Target, a DUF937 domain-containing protein from Echinicola: MINEILKNVGPEVISKITGQFGLSEEQASKAVDTTQESLTATATKEAAGGNIDGLLNMINQGSGAAGGSMFQKFAGNLASDYISKLGISEGIAQQISNFVLPLVLDKIMGQTGGNAGKGDLMKLIGGSAGDILKGKAGDMLGGLGNMFK
Starting binder, a 92-residue minibinder: SKVRIKLRVPTLAGELEVFTFEAPADADEEEWKEARERARKRMEAAGVEELAIDFVLFGLKLFAKDYRSGSPDVEDAIEFLREHFGAEVTED

The predicted pose of the binder on its target:
Amino acid sequence: MINEILKNVGPEVISKITGQFGLSEEQASKAVDTTQESLTATATKEAAGGNIDGLLNMINQGSGAAGGSMFQKFAGNLASDYISKLGISEGIAQQISNFVLPLVLDKIMGQTGGNAGKGDLMKLIGGSAGDILKGKAGDMLGGLGNMFK
Amino acid sequence: SKVRIKLRVPTLAGELEVFTFEAPADADEEEWKEARERARKRMEAAGVEELAIDFVLFGLKLFAKDYRSGSPDVEDAIEFLREHFGAEVTED
């Protein structure tokens, strides 16, 4: 679900990241993957904590959620993950985060007609977390040393 | 009586670990919260990756809310847990 949304916006994100923010093609590609992982991790943690209504409010507002506390949490985590994964400055990471997150939210809102319910959230999180965990299982031998240390 | 949720969750070692989570059938919100916190600690100790832990806990949160309220939506929560974790839900 989130992965499919990122396929739709990925070219625009890559173009903006390389053209306006001056990052390499490699960094832009990593940014798309980082976005999927970061948004899924934040959504799953918030949902596990019971913030289902807050998540639904955010995705039903789309880019109109900007400035809200849930949006700021997602944007902050995304920027932090861009810093750690891409090795970029906080300022650039925050700009990319504030560009990318509204795009993703507008696609989710369009997909759900602005009326996302608990079932839509289950599909969004389940599809994305499931895909990420399947991918990690396939890559685990290569990354096991780092995860255990 | 108790409700039990048996799940299969992959660990970082690459094996599926079986977890059985339980709470009283009449558990209130705080008792379910405590059950989920115990579940988190058990999964952390077993080497389950953080995303997978949060994913399990999301499913358990959905189940607990609907089960406690008697909502027919509990069947959707059971199917979610079944689809992603091979869940077996029993009540005795």
């Amino acid at each position: 679900m989130i992965n499919e949304i990122l396929k739709n916006v990925g070219p625009e994100v890559i173009s903006k990241i390389t053209g306006q923010f001056g990052l390499s093609e490699e960094q832009a590609s990593k940014a798309v993957d980082t976005t999927q992982e970061s948004l899924t991790a934040t959504a799953t943690k918030e949902a596990a904590g019971g913030n289902i209504d807050g998540l639904l409010n955010m995705i039903n507002q789309g880019s109109g959620a900007a400035g809200g506390s849930m949006f700021q949490k997602f944007a902050g985590n995304l920027a932090s993950d861009y810093i750690s994964k891409l090795g970029i400055s906080e300022g650039i990471a925050q700009q990319i985060s504030n560009f990318v997150l509204p795009l993703v939210l507008d696609k989710i809102m369009g997909q759900t007609g602005g009326n996302a319910g608990k079932g839509d959230l289950m599909k969004l999180i389940g599809g994305s977390a499931g895909d990420i965990l399947k991918g990690k299982a396939g890559d685990m031998l290569g990354g096991l040393g780092n995860m255990f240390k | 009586s108790k409700v039990r949720i048996k799940l299969r969750v992959p660990t970082l070692a690459g094996e599926l670990e079986v977890f059985t989570f339980e709470a009283p059938a009449d558990a209130d919100e705080e008792e379910w919260k405590e059950a989920r916190e115990r579940a988190r600690k058990r999964m952390e100790a077993a080497g389950v990756e953080e995303l997978a832990i949060d994913f399990v806990l999301f499913g358990l949160k959905l189940f607990a809310k609907d089960y406690r309220s008697g909502s027919p939506d509990v069947e959707d929560a059971i199917e979610f847990l079944r689809e992603h974790f091979g869940a077996e839900v029993t009540e005795d």

The site lies on the target's helices. Small residues (Ala41, Ala47, Ala48, Gly126, Ala129) sit among greasy ones (Ile52, Met122, Ile125, Ile132, Leu133, Leu141, Leu144, Phe148), with Lys45, Lys118 and Lys136 adding positive charge. The starting binder meets it mainly with helix 2: Leu51, Ala52, Phe55, Phe58 and Leu62 rest on the greasy surface, while Glu49, Glu50, Asp66 and, from helix 3, Asp73 pair with the lysines. Helix 3 also brings Phe80 and His84 to Gly126. The structures are computed models, and whether a swap helps, hurts or leaves binding alone is also a computed judgment, not a measurement. Each design below starts from the current lead, at first the starting binder.

Q: Claim: the variant with Lys6 to Arg, Leu16 to Ile, Lys61 to Gln and Ser69 to Ala is predicted to bind better than the current lead. Agree or disagree?

A: Agree; it is predicted to bind better, and it becomes the current lead. Only position 61, on helix 2, touches the target, and Gln61 stays against the target's Gly50 just as Lys61 did. The binder's Leu57 also gains contact with the target's Ala48. The other three swaps lie away from the interface, so the contacts don't show which swap matters.

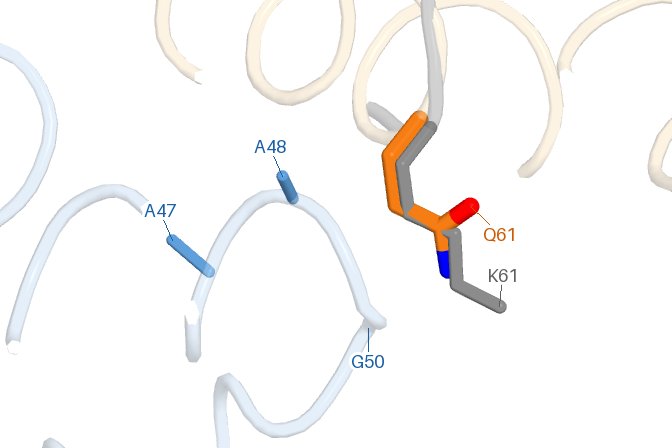
Lys61 to Gln on the binder, old side chain gray and new one orange, near the target's Ala47, Ala48 and Gly50 in blue. Throughout, dashed lines are the polar contacts of just the one model drawn; a bond that most other predictions lack is treated as absent in the text.

Q: Any predicted binding penalty from Glu49 to Ala, Glu50 to Gln and Asp54 to Phe?

A: Yes, a large one, and the lead stays as it is. In the lead, Glu49 pairs with the target's Lys136, while Glu50 and Asp54, a turn apart on helix 2, both pair with Lys45; Asp54 also rests on Thr44 and Ala48. The model finds no reliable placement for the variant, so its new contacts can't be read. All three negative charges facing target lysines are gone, which probably contributes.

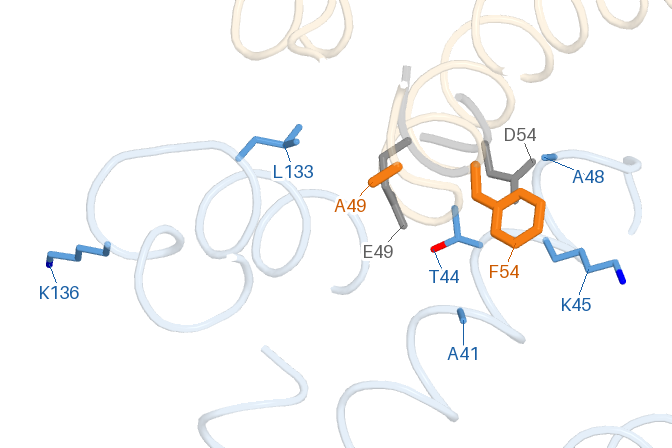
Asp54 to Phe and Glu49 to Ala on the binder, near the target's Thr44, Lys45, Ala48 and Lys136.

Q: I'd be much obliged if you could tell me whether Leu7 to Phe, Arg36 to Lys and Asp66 to Tyr together improve the predicted affinity of this binder for the target.

A: No, predicted affinity is steady, and the lead is kept. On helix 2, Asp66 forms a salt bridge with the target's Lys118; Tyr66 lies against that lysine instead. The binder's Asp73 loses its own salt bridge to Lys118, and its Lys65 now brings a like charge nearby. On helix 1, Lys36 gains a hydrogen bond to the backbone of the target's Ala48, where Arg36 had no steady contact. Residue 7 touches nothing on the target. Gains and losses may simply offset each other.

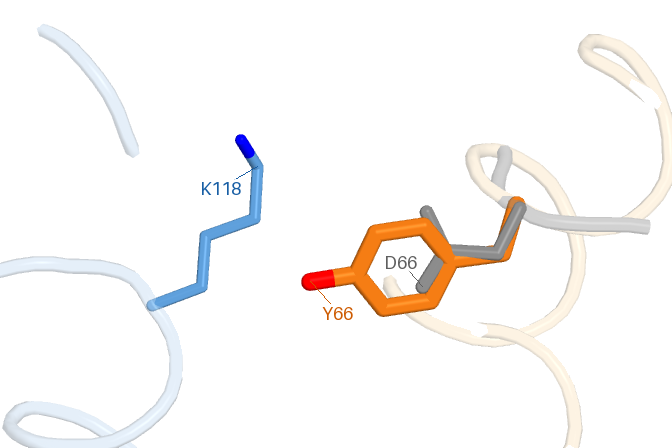
Asp66 to Tyr on the binder, beside the target's Lys118.

Q: Suppose Glu49 to Lys, Leu51 to Arg, Ala52 to Gly and Asp54 to Ser were introduced into the binder. What would happen to its predicted binding?

A: It would probably weaken a great deal, so the lead is unchanged. Leu51 sits on the target's Thr44, Ala129, Ile132 and Leu133, and Ala52 touches Leu133; Glu49 and Asp54 hold Lys136 and Lys45. No dependable pose emerges for the variant. A likely factor is charge: two acids disappear and two positive residues arrive at a surface that already carries lysines. The four swaps can't be separated.

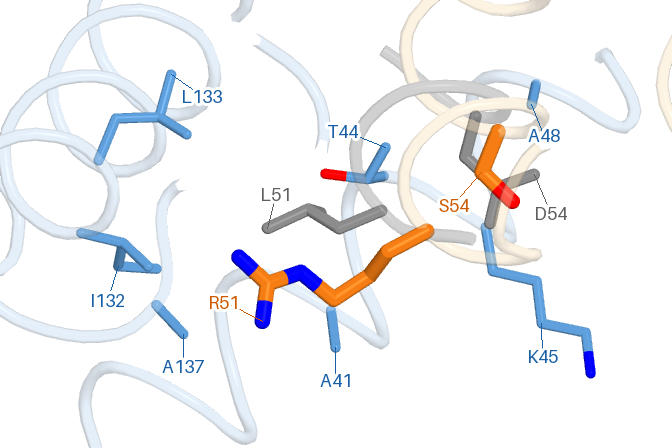
Leu51 to Arg and Asp54 to Ser on the binder, near the target's Thr44, Lys45, Ile132 and Leu133.

Q: Claim: the variant with Arg8 to Ala, Pro10 to Val and Arg36 to Lys is predicted to be a better binder than the current lead. Agree or disagree?

A: Agree; it is predicted to bind better, and it takes over as the current lead. Neither Arg8 nor Pro10, both on strand 1, has a steady contact. Now Ala8 rests on the target's Phe148, and Val10 on Leu141 and Leu144. Lys36 again makes its hydrogen bond to the backbone of the target's Ala48. Small greasy side chains plausibly suit this greasy patch, though the three swaps are not tested apart.

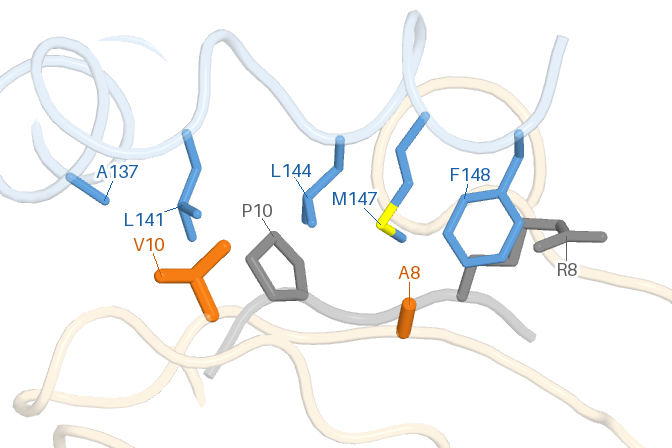
Pro10 to Val and Arg8 to Ala on the binder, near the target's Leu141, Leu144, Met147 and Phe148.

Q: Any predicted binding penalty from Lys36 to Tyr, Leu57 to Val, Gln61 to Leu and His84 to Tyr?

A: Yes, a plain penalty, and the lead stands. Tyr36 has no steady contact, so the hydrogen bond from Lys36 to the target's Ala48 backbone is lost, a plausible part of the cost. Val57 keeps Leu57's contact with Ala48. Leu61 only grazes the target's residues 47 to 50, where Gln61 rests on Gly50. On helix 3, Tyr84 actually adds to His84's contact with Gly126, reaching Gly130 and hydrogen bonding to the backbone of Gly126.

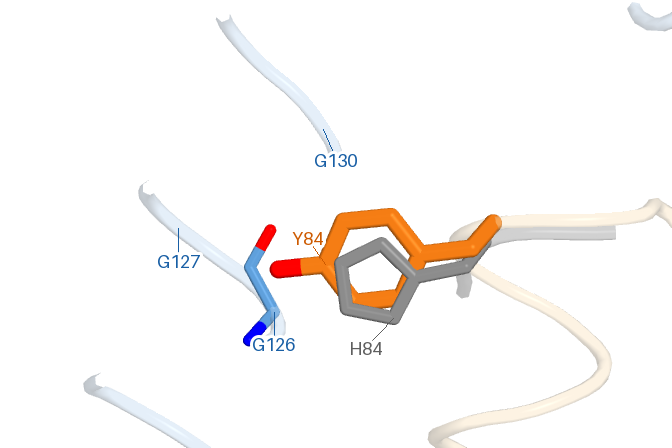
His84 to Tyr on the binder, near the target's Gly126, Gly127 and Gly130.

Q: I'd be much obliged if you could tell me whether Ala8 to Arg, Gly14 to Tyr, Leu51 to Tyr and Phe58 to Arg together improve the binder's predicted affinity.

A: No, predicted affinity drops sharply, and the lead remains. Phe58 sits among the target's Ala47, Ile52, Met122 and Ile125, Leu51 rests on Thr44, Ile132 and Leu133, and Ala8 touches Phe148. Gly14 makes only slight contact with Met140 and Leu141. The variant has no trustworthy pose. Putting a charged arginine where Phe58 meets greasy residues is a likely contributor, but the swaps come as a set.

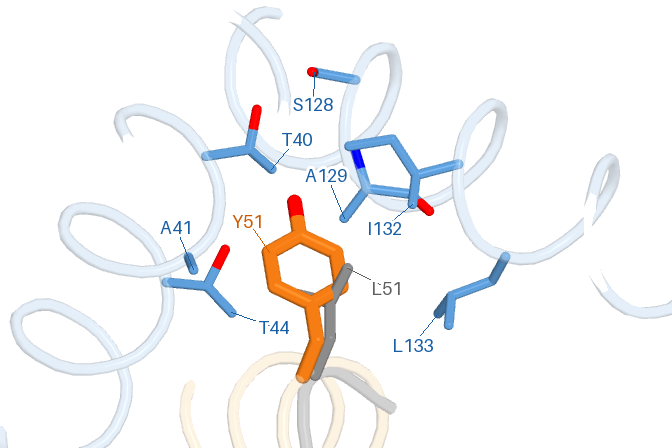
Leu51 to Tyr on the binder, with the variant laid onto the earlier design's pose, near the target's Thr44, Ala129, Ile132 and Leu133.

Q: Suppose Glu50 to Asp, Asp54 to Met and His84 to Trp were introduced into the binder. What would happen to its predicted binding?

A: It would probably weaken severely, and the lead is kept. Asp50 is still acidic but shorter, and it no longer reaches the target. Met54 still touches the target's Thr44 and Lys45 but can't pair with the lysine, so Lys45 loses both salt bridges, the likeliest reason for the drop. Trp84 holds Gly126 and adds Gly130, while the binder's Val10 and Ile16 gain Met140. Those gains don't rescue the prediction.

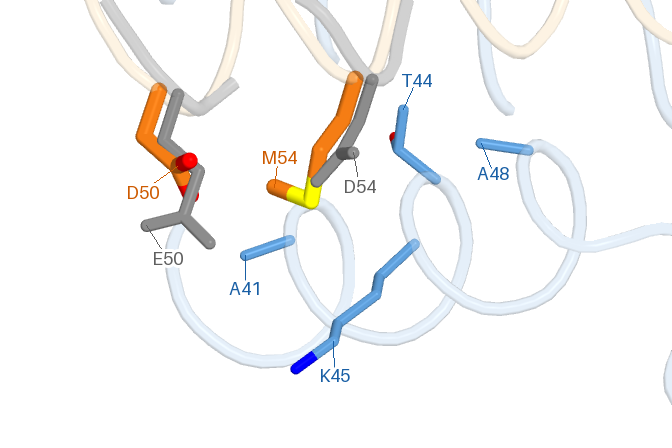
Asp54 to Met and Glu50 to Asp on the binder, near the target's Ala41, Thr44, Lys45 and Ala48.

Q: Claim: the variant with Val9 to Ala, Asp54 to Phe, Phe55 to Asp and His84 to Tyr is predicted to outbind the current lead. Agree or disagree?

A: Disagree; it is predicted to bind far worse, and the lead holds. Asp54 pairs with the target's Lys45, while its neighbor Phe55 lies on Ile125, Gly126 and Ala129. The swaps exchange those characters, acid for ring and ring for acid, so each probably meets unsuitable surroundings. Val9 touches Leu144 only lightly. With no reliable pose for the variant, the effects of residues 9 and 84 stay unknown.

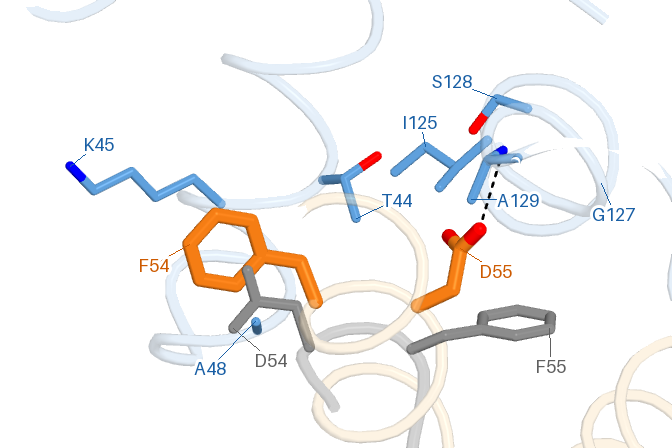
Phe55 to Asp and Asp54 to Phe on the binder, near the target's Thr44, Lys45, Ile125 and Ala129.

Q: Any predicted binding penalty from Gly14 to Ala, Gln61 to Val and Asp66 to Glu?

A: None, and no bonus either; the lead stays put. Ala14, on strand 2, rests on the target's Met140, which Gly14 only brushes. Val61 keeps Gly50 and adds Ala48. Glu66 maintains the salt bridge to the target's Lys118, as expected of another acid, though the binder's Asp73 loses its bridge to the same lysine.

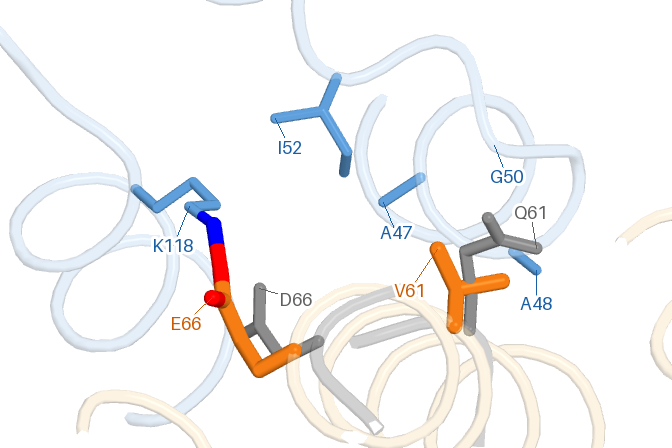
Gln61 to Val and Asp66 to Glu on the binder, near the target's Ala48, Gly50, Ile52 and Lys118.

Q: I'd be much obliged if you could tell me whether Asp54 to Trp, Leu57 to Asp, Phe85 to Ile and Gly86 to Glu together improve the predicted affinity.

A: No, predicted affinity falls heavily, and the lead is retained. Trp54 still covers the target's Thr44 and Lys45 but has no charge to pair with the lysine. The whole pose shifts, and the binder also loses Glu50's salt bridge to Lys45 and Lys36's hydrogen bond to Ala48. Asp57 stays near Ala48, Ile85 loses Phe85's slight contacts, and Glu86 gains Leu144, Gly145 and Phe148. Losing the charge pairing at Lys45 probably outweighs the new contacts.

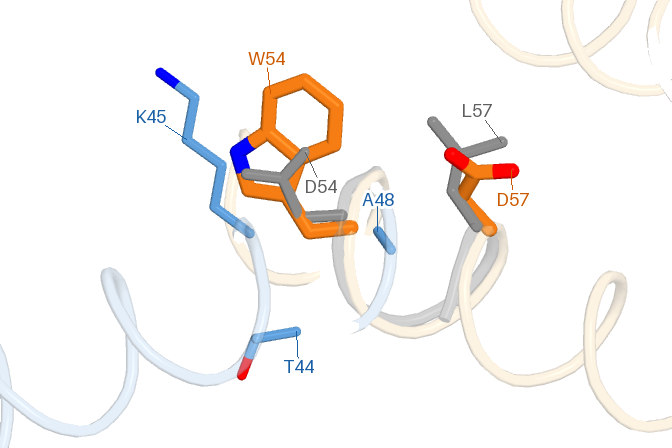
Asp54 to Trp and Leu57 to Asp on the binder, near the target's Thr44, Lys45 and Ala48.

Q: Suppose Gly14 to Leu, Phe58 to Tyr, Asp76 to Leu and His84 to Thr were introduced into the binder. What would happen to its predicted binding?

A: It would probably weaken greatly, so the lead carries on. Tyr58 keeps the target's Ala47 and Ile125 and gains a hydrogen bond to the backbone of Met122, but loses Ile52. Leu14 and Leu76 gain firmer contact with Met140 and Met122. Thr84 gives up Gly126, and the binder's Asp54 loses its salt bridge to Lys45. That lost bridge may matter, but the contacts don't fully account for so large a drop.

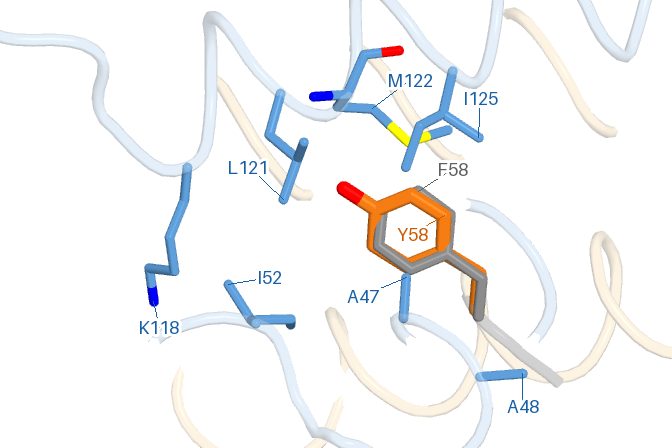
Phe58 to Tyr on the binder, near the target's Ala47, Ile52, Met122 and Ile125.

Q: Claim: the variant with Ala52 to Trp, Phe80 to Asp and Phe85 to Trp is predicted to be a better binder than the current lead. Agree or disagree?

A: Disagree; it is predicted to bind much worse, and the lead is untouched. Trp52 keeps the target's Leu133 and reaches Leu141 and Leu144, and Trp85 now touches Met122. Asp80, though, puts a charge where Phe80 rests on greasy Met122, a plausible cost, and drops Gly126. Salt bridges from the binder's Asp54 to Lys45 and Asp73 to Lys118 also vanish.

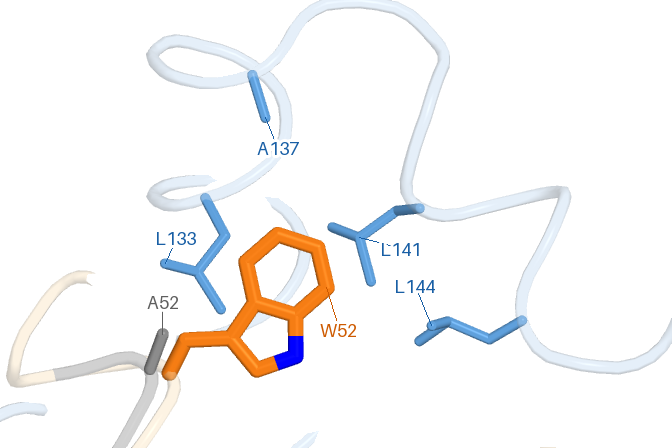
Ala52 to Trp on the binder, near the target's Leu133, Ala137, Leu141 and Leu144.

Q: Any predicted binding penalty from Ile16 to Val, Gln61 to Leu and Phe80 to Leu?

A: None, and no bonus either, so the lead is not replaced. Val16 keeps Ile16's contact with the target's Met147. Leu80 holds Met122 but gives up Gly126, and Leu61 touches residues 47 to 50 only lightly. The binder's Phe85 picks up Leu133, while Phe55 loses Ile125 and Leu57 loses Ala48. Greasy character survives at 16 and 80, which may be why little changes.

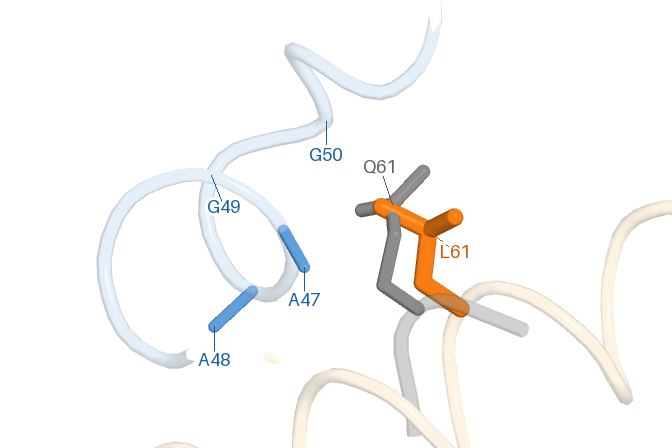
Gln61 to Leu on the binder, near the target's Ala47, Ala48, Gly49 and Gly50.

Q: I'd be much obliged if you could tell me whether Lys36 to Trp, Glu50 to Tyr and Leu51 to Met together improve the predicted affinity.

A: No, predicted affinity drops steeply, and the lead survives. Trp36 and Tyr50 have no steady contact, so the hydrogen bond to Ala48 and one salt bridge to the target's Lys45 are gone; Asp54 loses its bridge to Lys45 too. Met51 still rests on Ile132 and Leu133, trading Thr44 for Ala129. The unpaired lysine is the likeliest cost, although the three swaps are not separated.

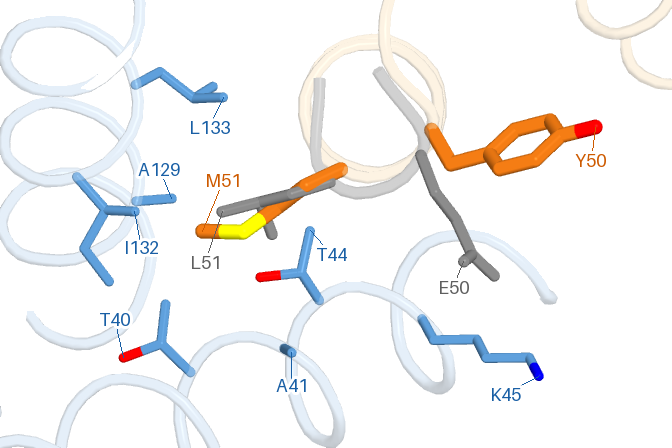
Leu51 to Met and Glu50 to Tyr on the binder, near the target's Thr44, Lys45, Ile132 and Leu133.

Q: Suppose Leu51 to Tyr, Ala52 to Phe, Leu62 to Tyr and Gly86 to Arg were introduced into the binder. What would happen to its predicted binding?

A: It would probably weaken very markedly, and the lead is unchanged. Tyr51 trades the target's Thr44 and Leu133 for Ala41, keeping Ile132. Phe52 holds Leu133 and adds Lys136. Tyr62 stays on Lys118 and Met122 and hydrogen bonds to the backbone of both, while Arg86 gains contacts near Leu141, Leu144 and Phe148. Yet the pose shifts, perhaps because larger side chains at 51 and 52 need more room.

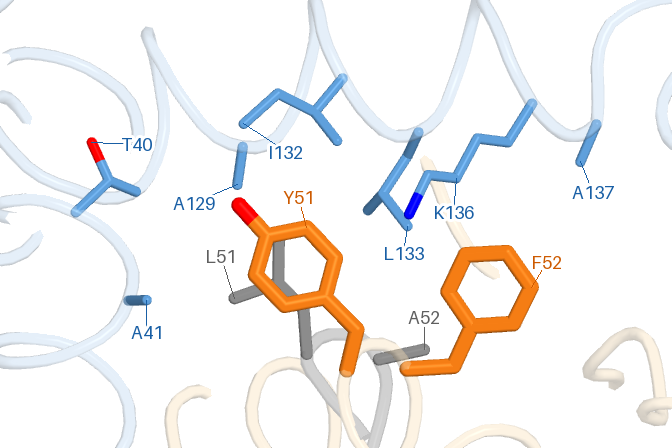
Leu51 to Tyr and Ala52 to Phe on the binder, near the target's Ala41, Ile132, Leu133 and Lys136.

The best design overall is therefore the lead set by the swaps at 8, 10 and 36, on top of those at 6, 16, 61 and 69. It is predicted to bind far better than the starting binder.

Final binder: SKVRIRLAVVTLAGEIEVFTFEAPADADEEEWKEAKERARKRMEAAGVEELAIDFVLFGLQLFAKDYRAGSPDVEDAIEFLREHFGAEVTED

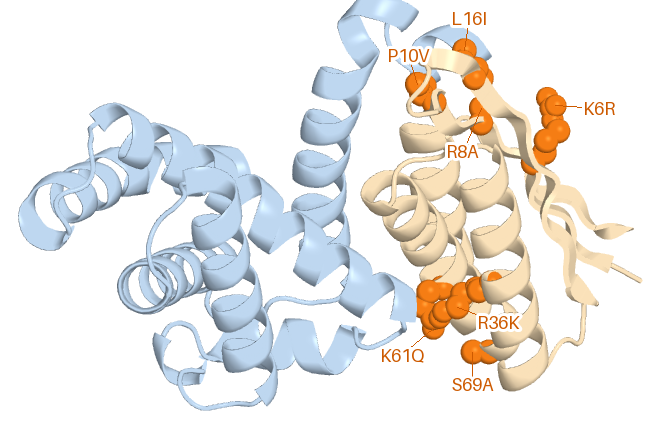
The whole final complex, target pale blue and binder pale orange, with the side chains that differ from the start as orange spheres.

What does this target want from a binder? The predictions favor acids facing its lysines. Glu50 and Asp54 together hold Lys45, and every design that changes either one is predicted to be far worse, even when the replacement at 50 is the shorter Asp. Glu49, facing Lys136, follows the same pattern. Position 66 is more forgiving: Glu, and even Tyr, leaves the prediction level.

Between those charges, the predictions favor a greasy helix face that fits closely: Leu51, small Ala52, Phe55 and Phe58. Each design altering one of these fares far worse, though always with other swaps alongside, so no single residue can be blamed. Position 80 appears to need greasiness rather than a ring, since Leu is tolerated in one set while Asp appears in a losing one.

At the edge, small greasy residues at 8 and 10 suit Leu141, Leu144 and Phe148, and Lys36 offers a useful hydrogen bond to Ala48. Position 61 tolerates Gln or Val, and Leu less certainly. Gly14 accepts Ala, while Tyr and Leu there appear only in losing sets. Best avoided, on these predictions, are stripping the acids around Lys45, placing charge on the greasy face, and counting on added contacts to make up for either.